The binder in this study covers a mixed stretch of surface on a multicopper oxidase domain-containing protein from Bacillaceae. An exposed β-strand runs beside a shallow patch of hydrophobic side chains and histidines, with a short helix and several loops around the rim and acidic residues dotted among them. Our starting design, a 75-residue minibinder, sets its first strand against that target strand and lays a helix across the neighbouring patch.

The structures and outcomes that follow all come from computer modelling, so they are plausible predictions that no experiment has checked.

Target sequence: MRITVLSSDSGGENLQVNAKDAATSKGTSHASEDLLFETIPDVDVSYDMNLSMGMNMGEGMTWQINDRVFPDTPPIQVEKGDIVRVDIANEGRLNHPMHLHGHRFQVEAEDGGAVVKDLINVKPGESYTIYFEADNKGEWLFHCHDNNHADRGMVTIVDYKSVFSPFELNQTNQP

Starting binder: QYNPHRMLLFSEGKLTPTEERIAERRVQKFKERLIEEGLDPDNVEVTRGSYYDYDDDDDDDDDYYSYEYIEATYN

Folding the sequences together gives this model.
Amino acid sequence: MRITVLSSDSGGENLQVNAKDAATSKGTSHASEDLLFETIPDVDVSYDMNLSMGMNMGEGMTWQINDRVFPDTPPIQVEKGDIVRVDIANEGRLNHPMHLHGHRFQVEAEDGGAVVKDLINVKPGESYTIYFEADNKGEWLFHCHDNNHADRGMVTIVDYKSVFSPFELNQTNQP
Amino acid sequence: QYNPHRMLLFSEGKLTPTEERIAERRVQKFKERLIEEGLDPDNVEVTRGSYYDYDDDDDDDDDYYSYEYIEATYN
């Protein structure tokens, strides 16, 4: 299991980005040596992910994706096999470590390098482009790993147009 | 194959308390869509479990996987 733990005061290295950058936020994953794509294929789905804070006079602070609060955030709708591009931009003032379940993504770094991870810390004012293949049917969370931000709305899902799970095969290793 | 009256949300490993609340909101949204279609959300069955995925065939261990899931199905 590989839920990456995130805290606002973790000890730094798991969340705290060294000066070099979010693209290598931990620098130890070594996933940079095993890329998902040597050359990015033609993209089938493009999704803009704008991260922000909302302020409602009667409800207080919310954390939003594309100006919506989960479960009303727009999902990333895919079909199995799609190459998905997500452009993540943090327009707010706080870090947002965004975690994608069930998939890994490739981050294209500004220096021309690339790394593969399932969590990327997007600092205030930063933008990143990530790519992944939709190769794992189901509904999967993509959310800020800060518990308060996720709980107050900064969540979306990767949603396959054909909801199809291993259970529909009924064949090999189903519980 | 496609069943619009079914949702299946996965999680990598055990859901945290926050992820549990998120999943409950997803289930509630699913029920609201059923209501909009004129269906009775009391007929939704919600189940939970885990399953394993056989992605490397070596007999390393128990390679079963470790996804938790929440499934809601209108019956």

Each step edits the parent sequence, meaning the best design up to that point, and is judged against it.

## Step 1: R25N

R25N, in the binder's helix, ranks far worse. In the parent sequence, Arg25 lies against the target's Phe70 and Pro71 and holds Asp151 through both a salt bridge and a backbone hydrogen bond. With asparagine there, the model cannot place the binder reliably. A short, neutral amide probably lacks the reach to serve both parts of this surface. The edit is dropped.

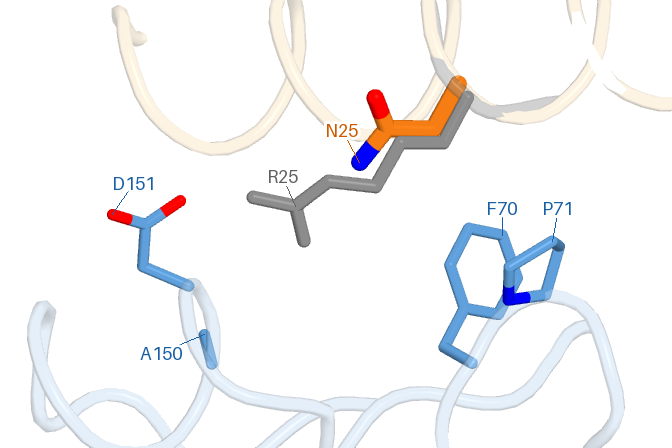
R25N laid onto the earlier design's pose, with the old side chain in gray, the new one in orange, and the target's Phe70, Pro71, Ala150 and Asp151 in blue. The close-ups each come from a single predicted structure, whose polar contacts are dashed; the text follows the consensus of the predictions, so the two can differ.

## Step 2: E19S

The helix edit E19S is far inferior by the score. The binder's Glu19 hydrogen-bonds to two target histidines, His101 and His143, while resting on Leu141. The serine variant has no dependable binding position, plausibly because one small hydroxyl cannot span the histidines as a carboxylate on a long stem does. Glu19 stays.

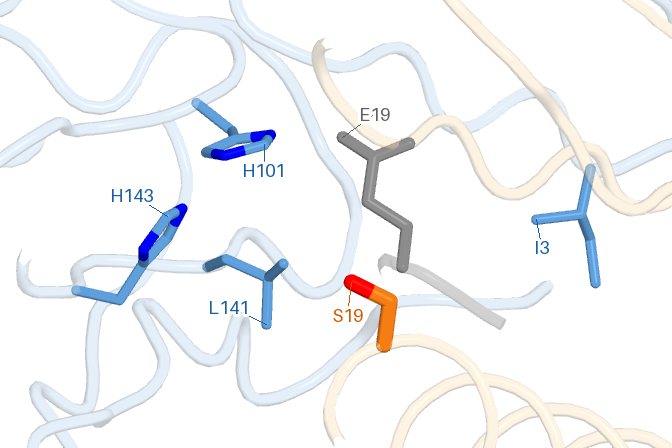
E19S beside the target's His101, Leu141 and His143.

## Step 3: G13D

Placing G13D in the loop after the binder's first strand gives a design that ranks worse, and it is set aside. Gly13 only grazes the target's Met1, and aspartate finds no lasting partner. The binder moves, and its neighbouring Glu12 loses a backbone hydrogen bond to the target's His101, along with close contact with His101 and Gly102. Glycine may permit a turn that aspartate makes less comfortably.

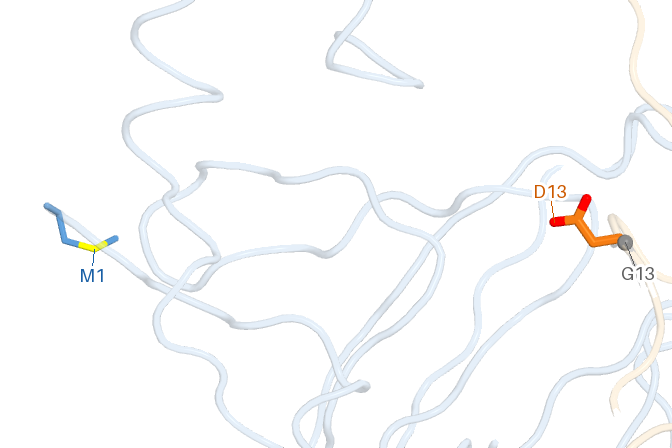
G13D near the target's Met1.

## Step 4: E19D

E19D ranks far worse than the parent sequence. Aspartate keeps the charge of the binder's Glu19 and is just one methylene shorter, yet the model no longer settles on a complex. Together with the serine result, this suggests that the carboxylate needs glutamate's full length to meet the target's His101 and His143. The edit is discarded.

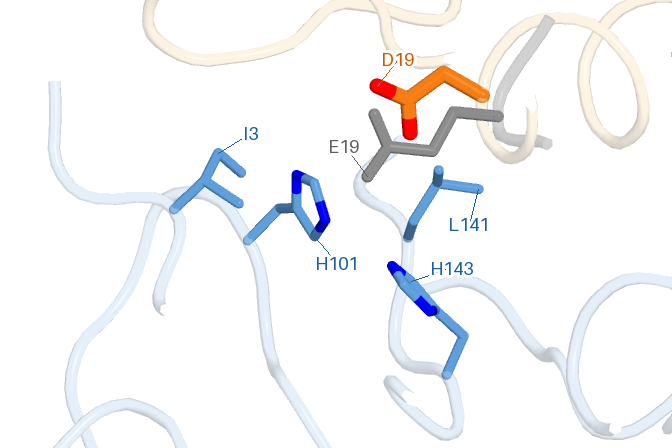
E19D laid onto the earlier design's pose, with the target's His101, Leu141 and His143.

## Step 5: E19Y/Y69L

By the score, E19Y/Y69L is far inferior, and neither edit is kept. One replaces the binder's histidine-bridging glutamate with a bulky ring. The other removes the third-strand tyrosine that leans on the target's Phe167. No trustworthy arrangement emerges. The other variants at position 19 make E19Y the natural suspect, but Y69L is never tested alone.

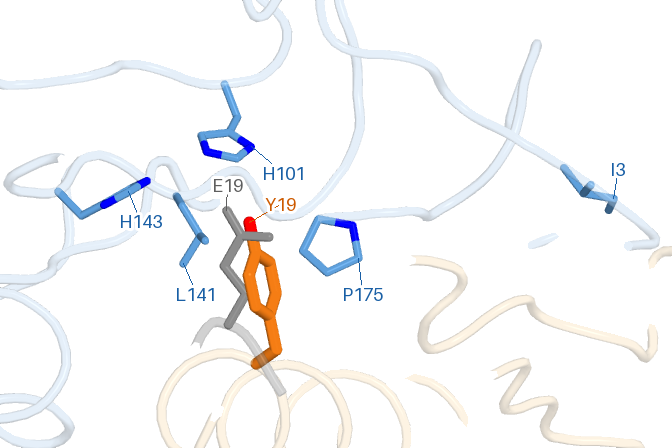
E19Y among the target's His101, Leu141 and His143.

## Step 6: E12L/R25K

The pair E12L/R25K ranks worse. On the binder's first strand, Glu12 forms a salt bridge with the target's Arg2 and hydrogen bonds involving the backbone at His101 and Gly102, though it sits near the like-charged Asp118. Leucine gives up these polar links and merely brushes His101.

Lys25, in a shifted binder, preserves the contacts with the target's Phe70, Pro71 and Asp151 backbone, but loses the salt bridge. Either edit could account for the decline, and both are dropped.

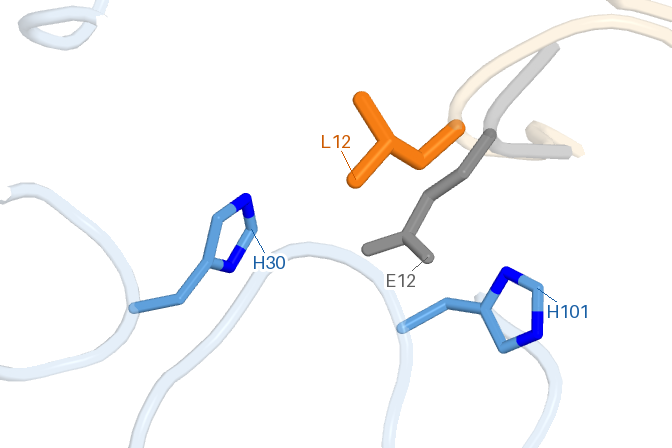
E12L with the target's His30 and His101, the old binder laid onto the new pose.

## Step 7: I22A

I22A, in the middle of the binder's helix, ranks better. Ile22 touches the target's Phe70, Ala150 and Val155, whereas alanine reaches only Phe70. As the binder repositions, its Thr18 gains a hydrogen bond to the target's Asn147, and its Arg25 gains one to the Ala150 backbone while giving up the Asp151 salt bridge.

Trimming a hydrophobic contact is often costly. Here the branched isoleucine may have been propping the helix away from a better fit. I22A joins the parent sequence.

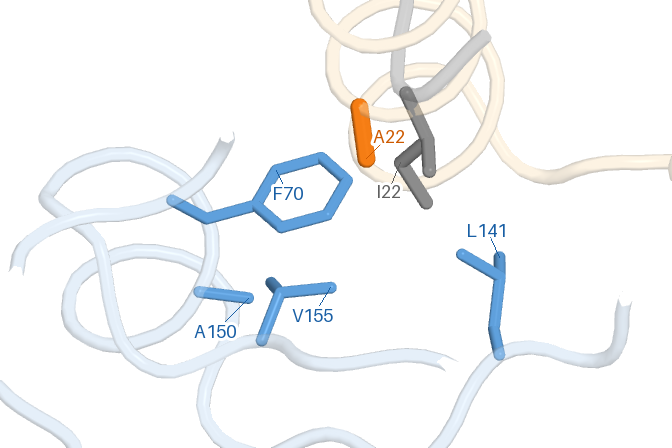
I22A facing the target's Phe70, Leu141, Ala150 and Val155.

## Step 8: E12Y

With E12Y, the design is far inferior by the score. In the new parent sequence, the binder's Glu12 nestles against the target's Gly102 and hydrogen-bonds to its backbone, still close to Asp118. Tyrosine removes that pairing of like charges, but leaves the binder's placement uncertain. The ring may fit poorly against this loop, and Glu12 is retained.

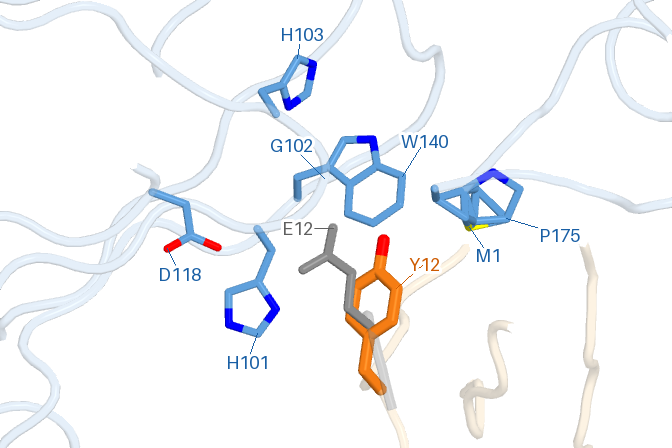
E12Y laid onto the earlier design's pose, near the target's His101, Gly102, Asp118 and Trp140.

## Step 9: F10K/D63Y

F10K/D63Y is superior by the score. Phe10, on the binder's first strand, lies over the target's Gly138 and Trp140 and pairs backbone to backbone with Glu139. After the binder adjusts, Lys10 keeps the pairing and the Trp140 contact, and adds a hydrogen bond to the backbone of Lys137. Lysine suits such a spot because its hydrocarbon stem can cover a ring while its tip stays free for polar partners.

The binder's loop position 63 has no persistent target contact as either aspartate or tyrosine. The visible change is at position 10, but the edits arrive together and neither can take sole credit. Both are carried forward.

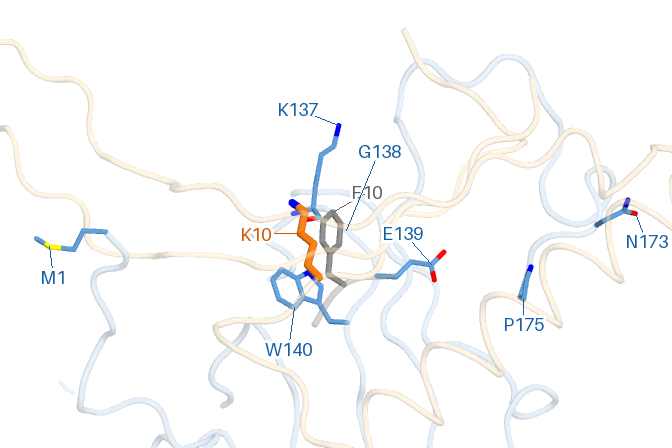
F10K alongside the target's Lys137, Gly138, Glu139 and Trp140.

## Step 10: R26Y/D56Y

R26Y/D56Y ranks far worse. Arg26, on the binder's helix, touches the target's Phe70 and forms a salt bridge with Glu139. In the shifted complex, tyrosine still meets Phe70, hydrogen-bonds to Glu139 and also reaches Ile157, while loop position 56 stays out of contact. Losing the charge pair is a likely cost that extra packing does not repay, although the edits are not separated. Neither is kept.

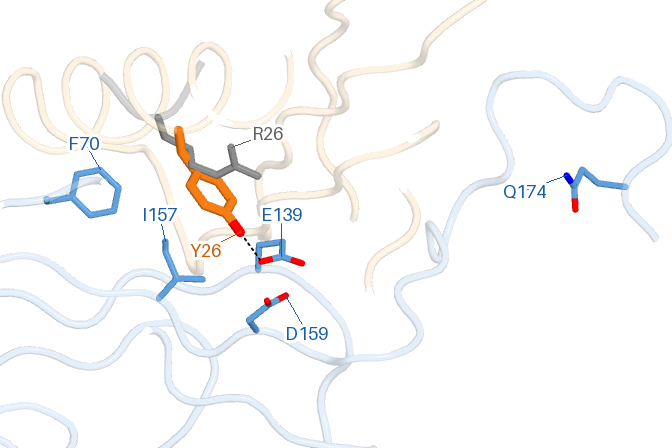
R26Y with the target's Phe70, Glu139 and Ile157.

## Step 11: Y2P

Near the binder's N-terminus, Y2P leaves the ranking about the same. Tyr2 rests on the target's Ser162 and Ser165, and proline keeps only Ser162 as the binder resettles. This peripheral contact seems not to depend on an aromatic ring. The parent sequence is unchanged.

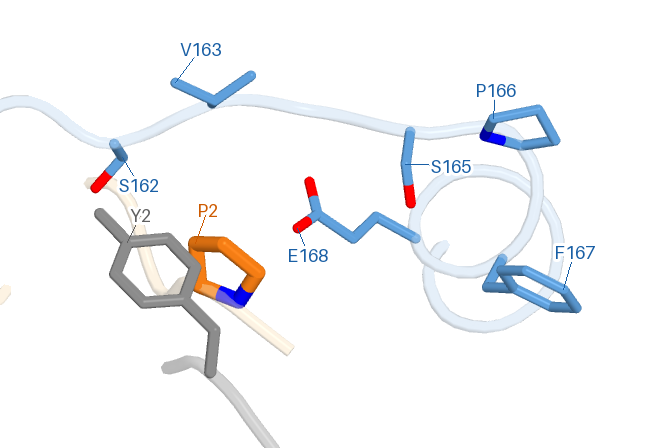
Y2P near the target's Ser162 and Ser165.

## Step 12: Y52V

Y52V comes out roughly level by the score and is not adopted. The position lies on the binder's second strand, where neither side chain holds on to the target. The binder moves, but valine, a good strand former, appears to be an adequate substitute.

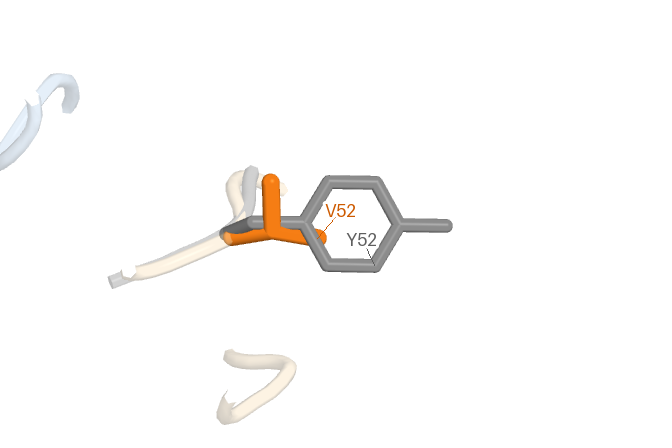
Y52V with the old binder laid onto the new pose and no target residue close enough to draw.

## Step 13: S50D

Also on the binder's second strand, S50D ranks worse and is left behind. Neither serine nor aspartate makes a stable contact with the target. The complex rearranges, and the binder's Arg25 even gains contact with the target's Asp151, so the contacts do not explain the decline.

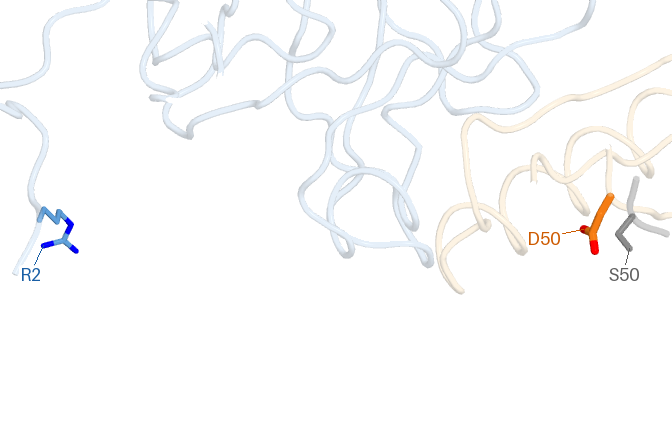
S50D and the target's Arg2.

## Step 14: D56Y/D59Y

The score barely distinguishes D56Y/D59Y from the parent sequence, which stays in place. Both positions belong to the binder's long acidic loop and engage the target neither before nor after, despite some movement of the binder. Trading two charges for two rings seems to matter little here.

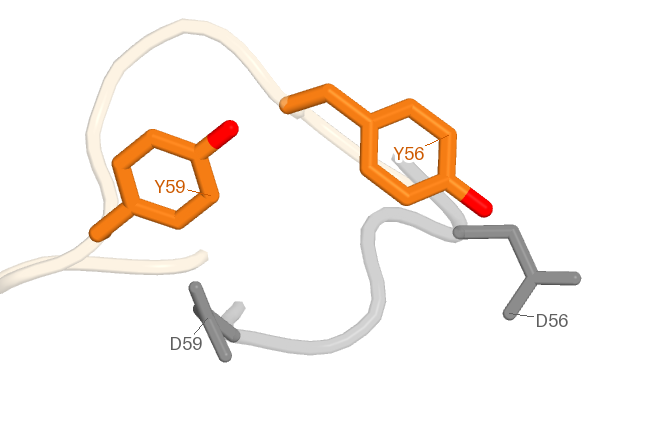
D56Y/D59Y with the old binder laid onto the new pose and no target residue near enough to show.

## Step 15: D56Y/Y65D

D56Y/Y65D ranks about even and is not taken up. The binder's position 56 again has no target partner. On its third strand, Tyr65 skims the target's Ile3, and that faint contact disappears with aspartate as the binder shifts. D56Y has now appeared in two neutral pairs, which strengthens the suspicion that R26Y caused the drop in step 10.

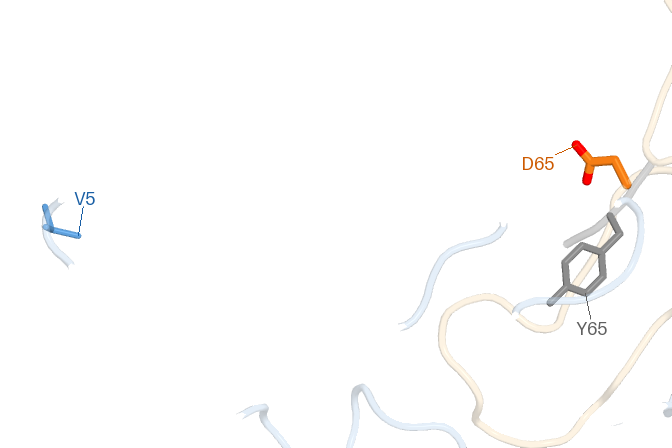
Y65D near the target's Val5.

## Step 16: P4Y/E12S

P4Y/E12S is far inferior by the score. Tyrosine in the binder's N-terminal loop lightly touches the target's Pro166, where proline had no regular partner. Glu12 by now only skirts the target's Gly102 and Trp140, whereas serine sits against His101 and forms hydrogen bonds involving the backbone there and at Gly102.

The repositioned binder also gains a hydrogen bond from Ser11 to the target's His101, and a contact from Arg26 to Ile157. These additions leave the result unexplained, and show that a richer set of contacts need not rank better. Both edits are dropped.

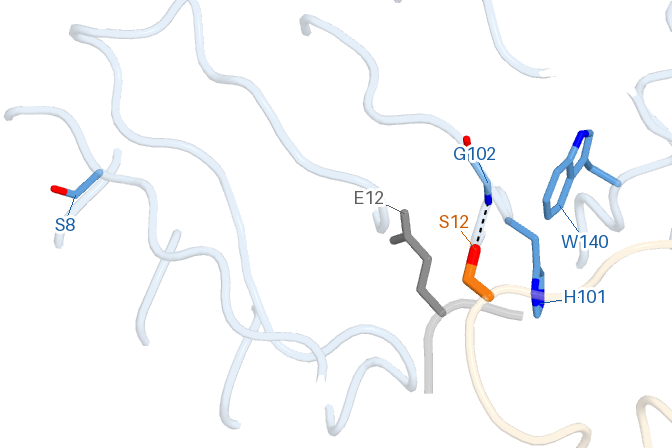
E12S beside the target's His101, Gly102 and Trp140.

## Step 17: R33S/E37Q

Toward the far end of the binder's helix, R33S/E37Q makes no real difference to the ranking. Neither position keeps in touch with the target, before or after. A shift brings the binder's Tyr65 against the target's Arg2 without evident benefit, and the parent sequence stands.

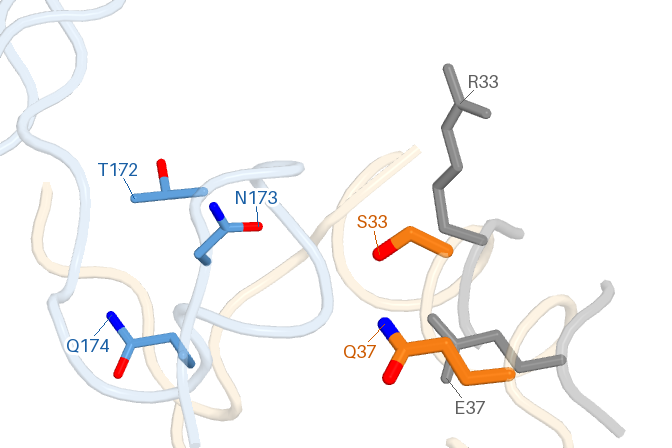
R33S/E37Q near the target's Thr172, Asn173 and Gln174.

## Step 18: K10E/S66D

K10E/S66D ranks far worse. The binder's Lys10 hydrogen-bonds to the target's Lys137 backbone and covers Trp140, while Ser66, on the third strand, has no fixed partner. With both made acidic, the model finds no convincing way to seat the binder. Glutamate cannot donate lysine's side-chain hydrogen bond and would bring negative charge near the target's Glu139, though S66D may contribute too. Neither edit is kept.

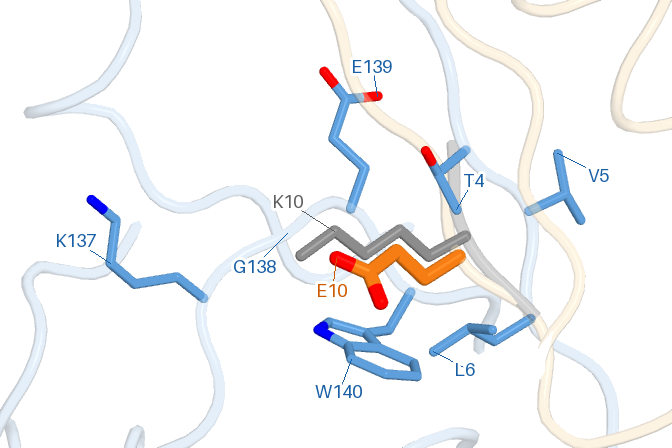
K10E with the target's Lys137, Gly138, Glu139 and Trp140.

## What this target wants

The best design is the one from step 9, carrying F10K/I22A/D63Y. It ranks far better than the starting design, and its interface is predicted with confidence.

Final binder: QYNPHRMLLKSEGKLTPTEERAAERRVQKFKERLIEEGLDPDNVEVTRGSYYDYDDDDDDDDYYYSYEYIEATYN

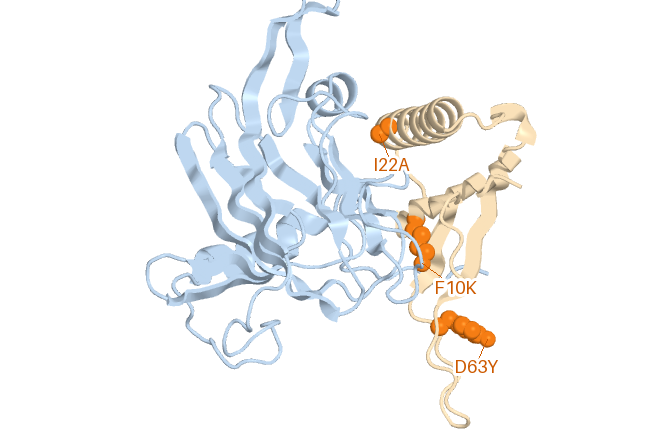
The whole final complex, with the target in pale blue, the binder in pale orange and the side chains that differ from the start as orange spheres.

The predictions favor a binder strand that pairs with the backbone of the target's Glu139 through positions 8 and 10. Around it, the binder's Leu9 covers the target's Leu141, and its Lys10 and Tyr67 lie against Trp140. Position 10 appears to suit a long side chain that can also donate a hydrogen bond to the Lys137 backbone.

On the binder's helix, they favor glutamate at 19 to bridge the target's His101 and His143, and a small alanine at 22. Arginine is preferred at 25, for Phe70, Pro71 and the Ala150 backbone, and probably at 26, for Phe70 and Glu139. The binder's Thr18, Arg21 and Lys29 complete the modelled interface by pairing with the target's Asn147, Asp151 and Asp72 respectively, though none is tested by an edit.

The predictions argue against shortening the binder's Glu19, putting asparagine at 25 or tyrosine at 12, and introducing aspartate at 13 or 50. More tentatively, since the evidence comes from paired edits, they favor keeping Glu12 over leucine or serine, and keeping positive charge at 10 and 26. The N-terminal tyrosine, position 52, the tested parts of the acidic loop and the far end of the helix look more forgiving.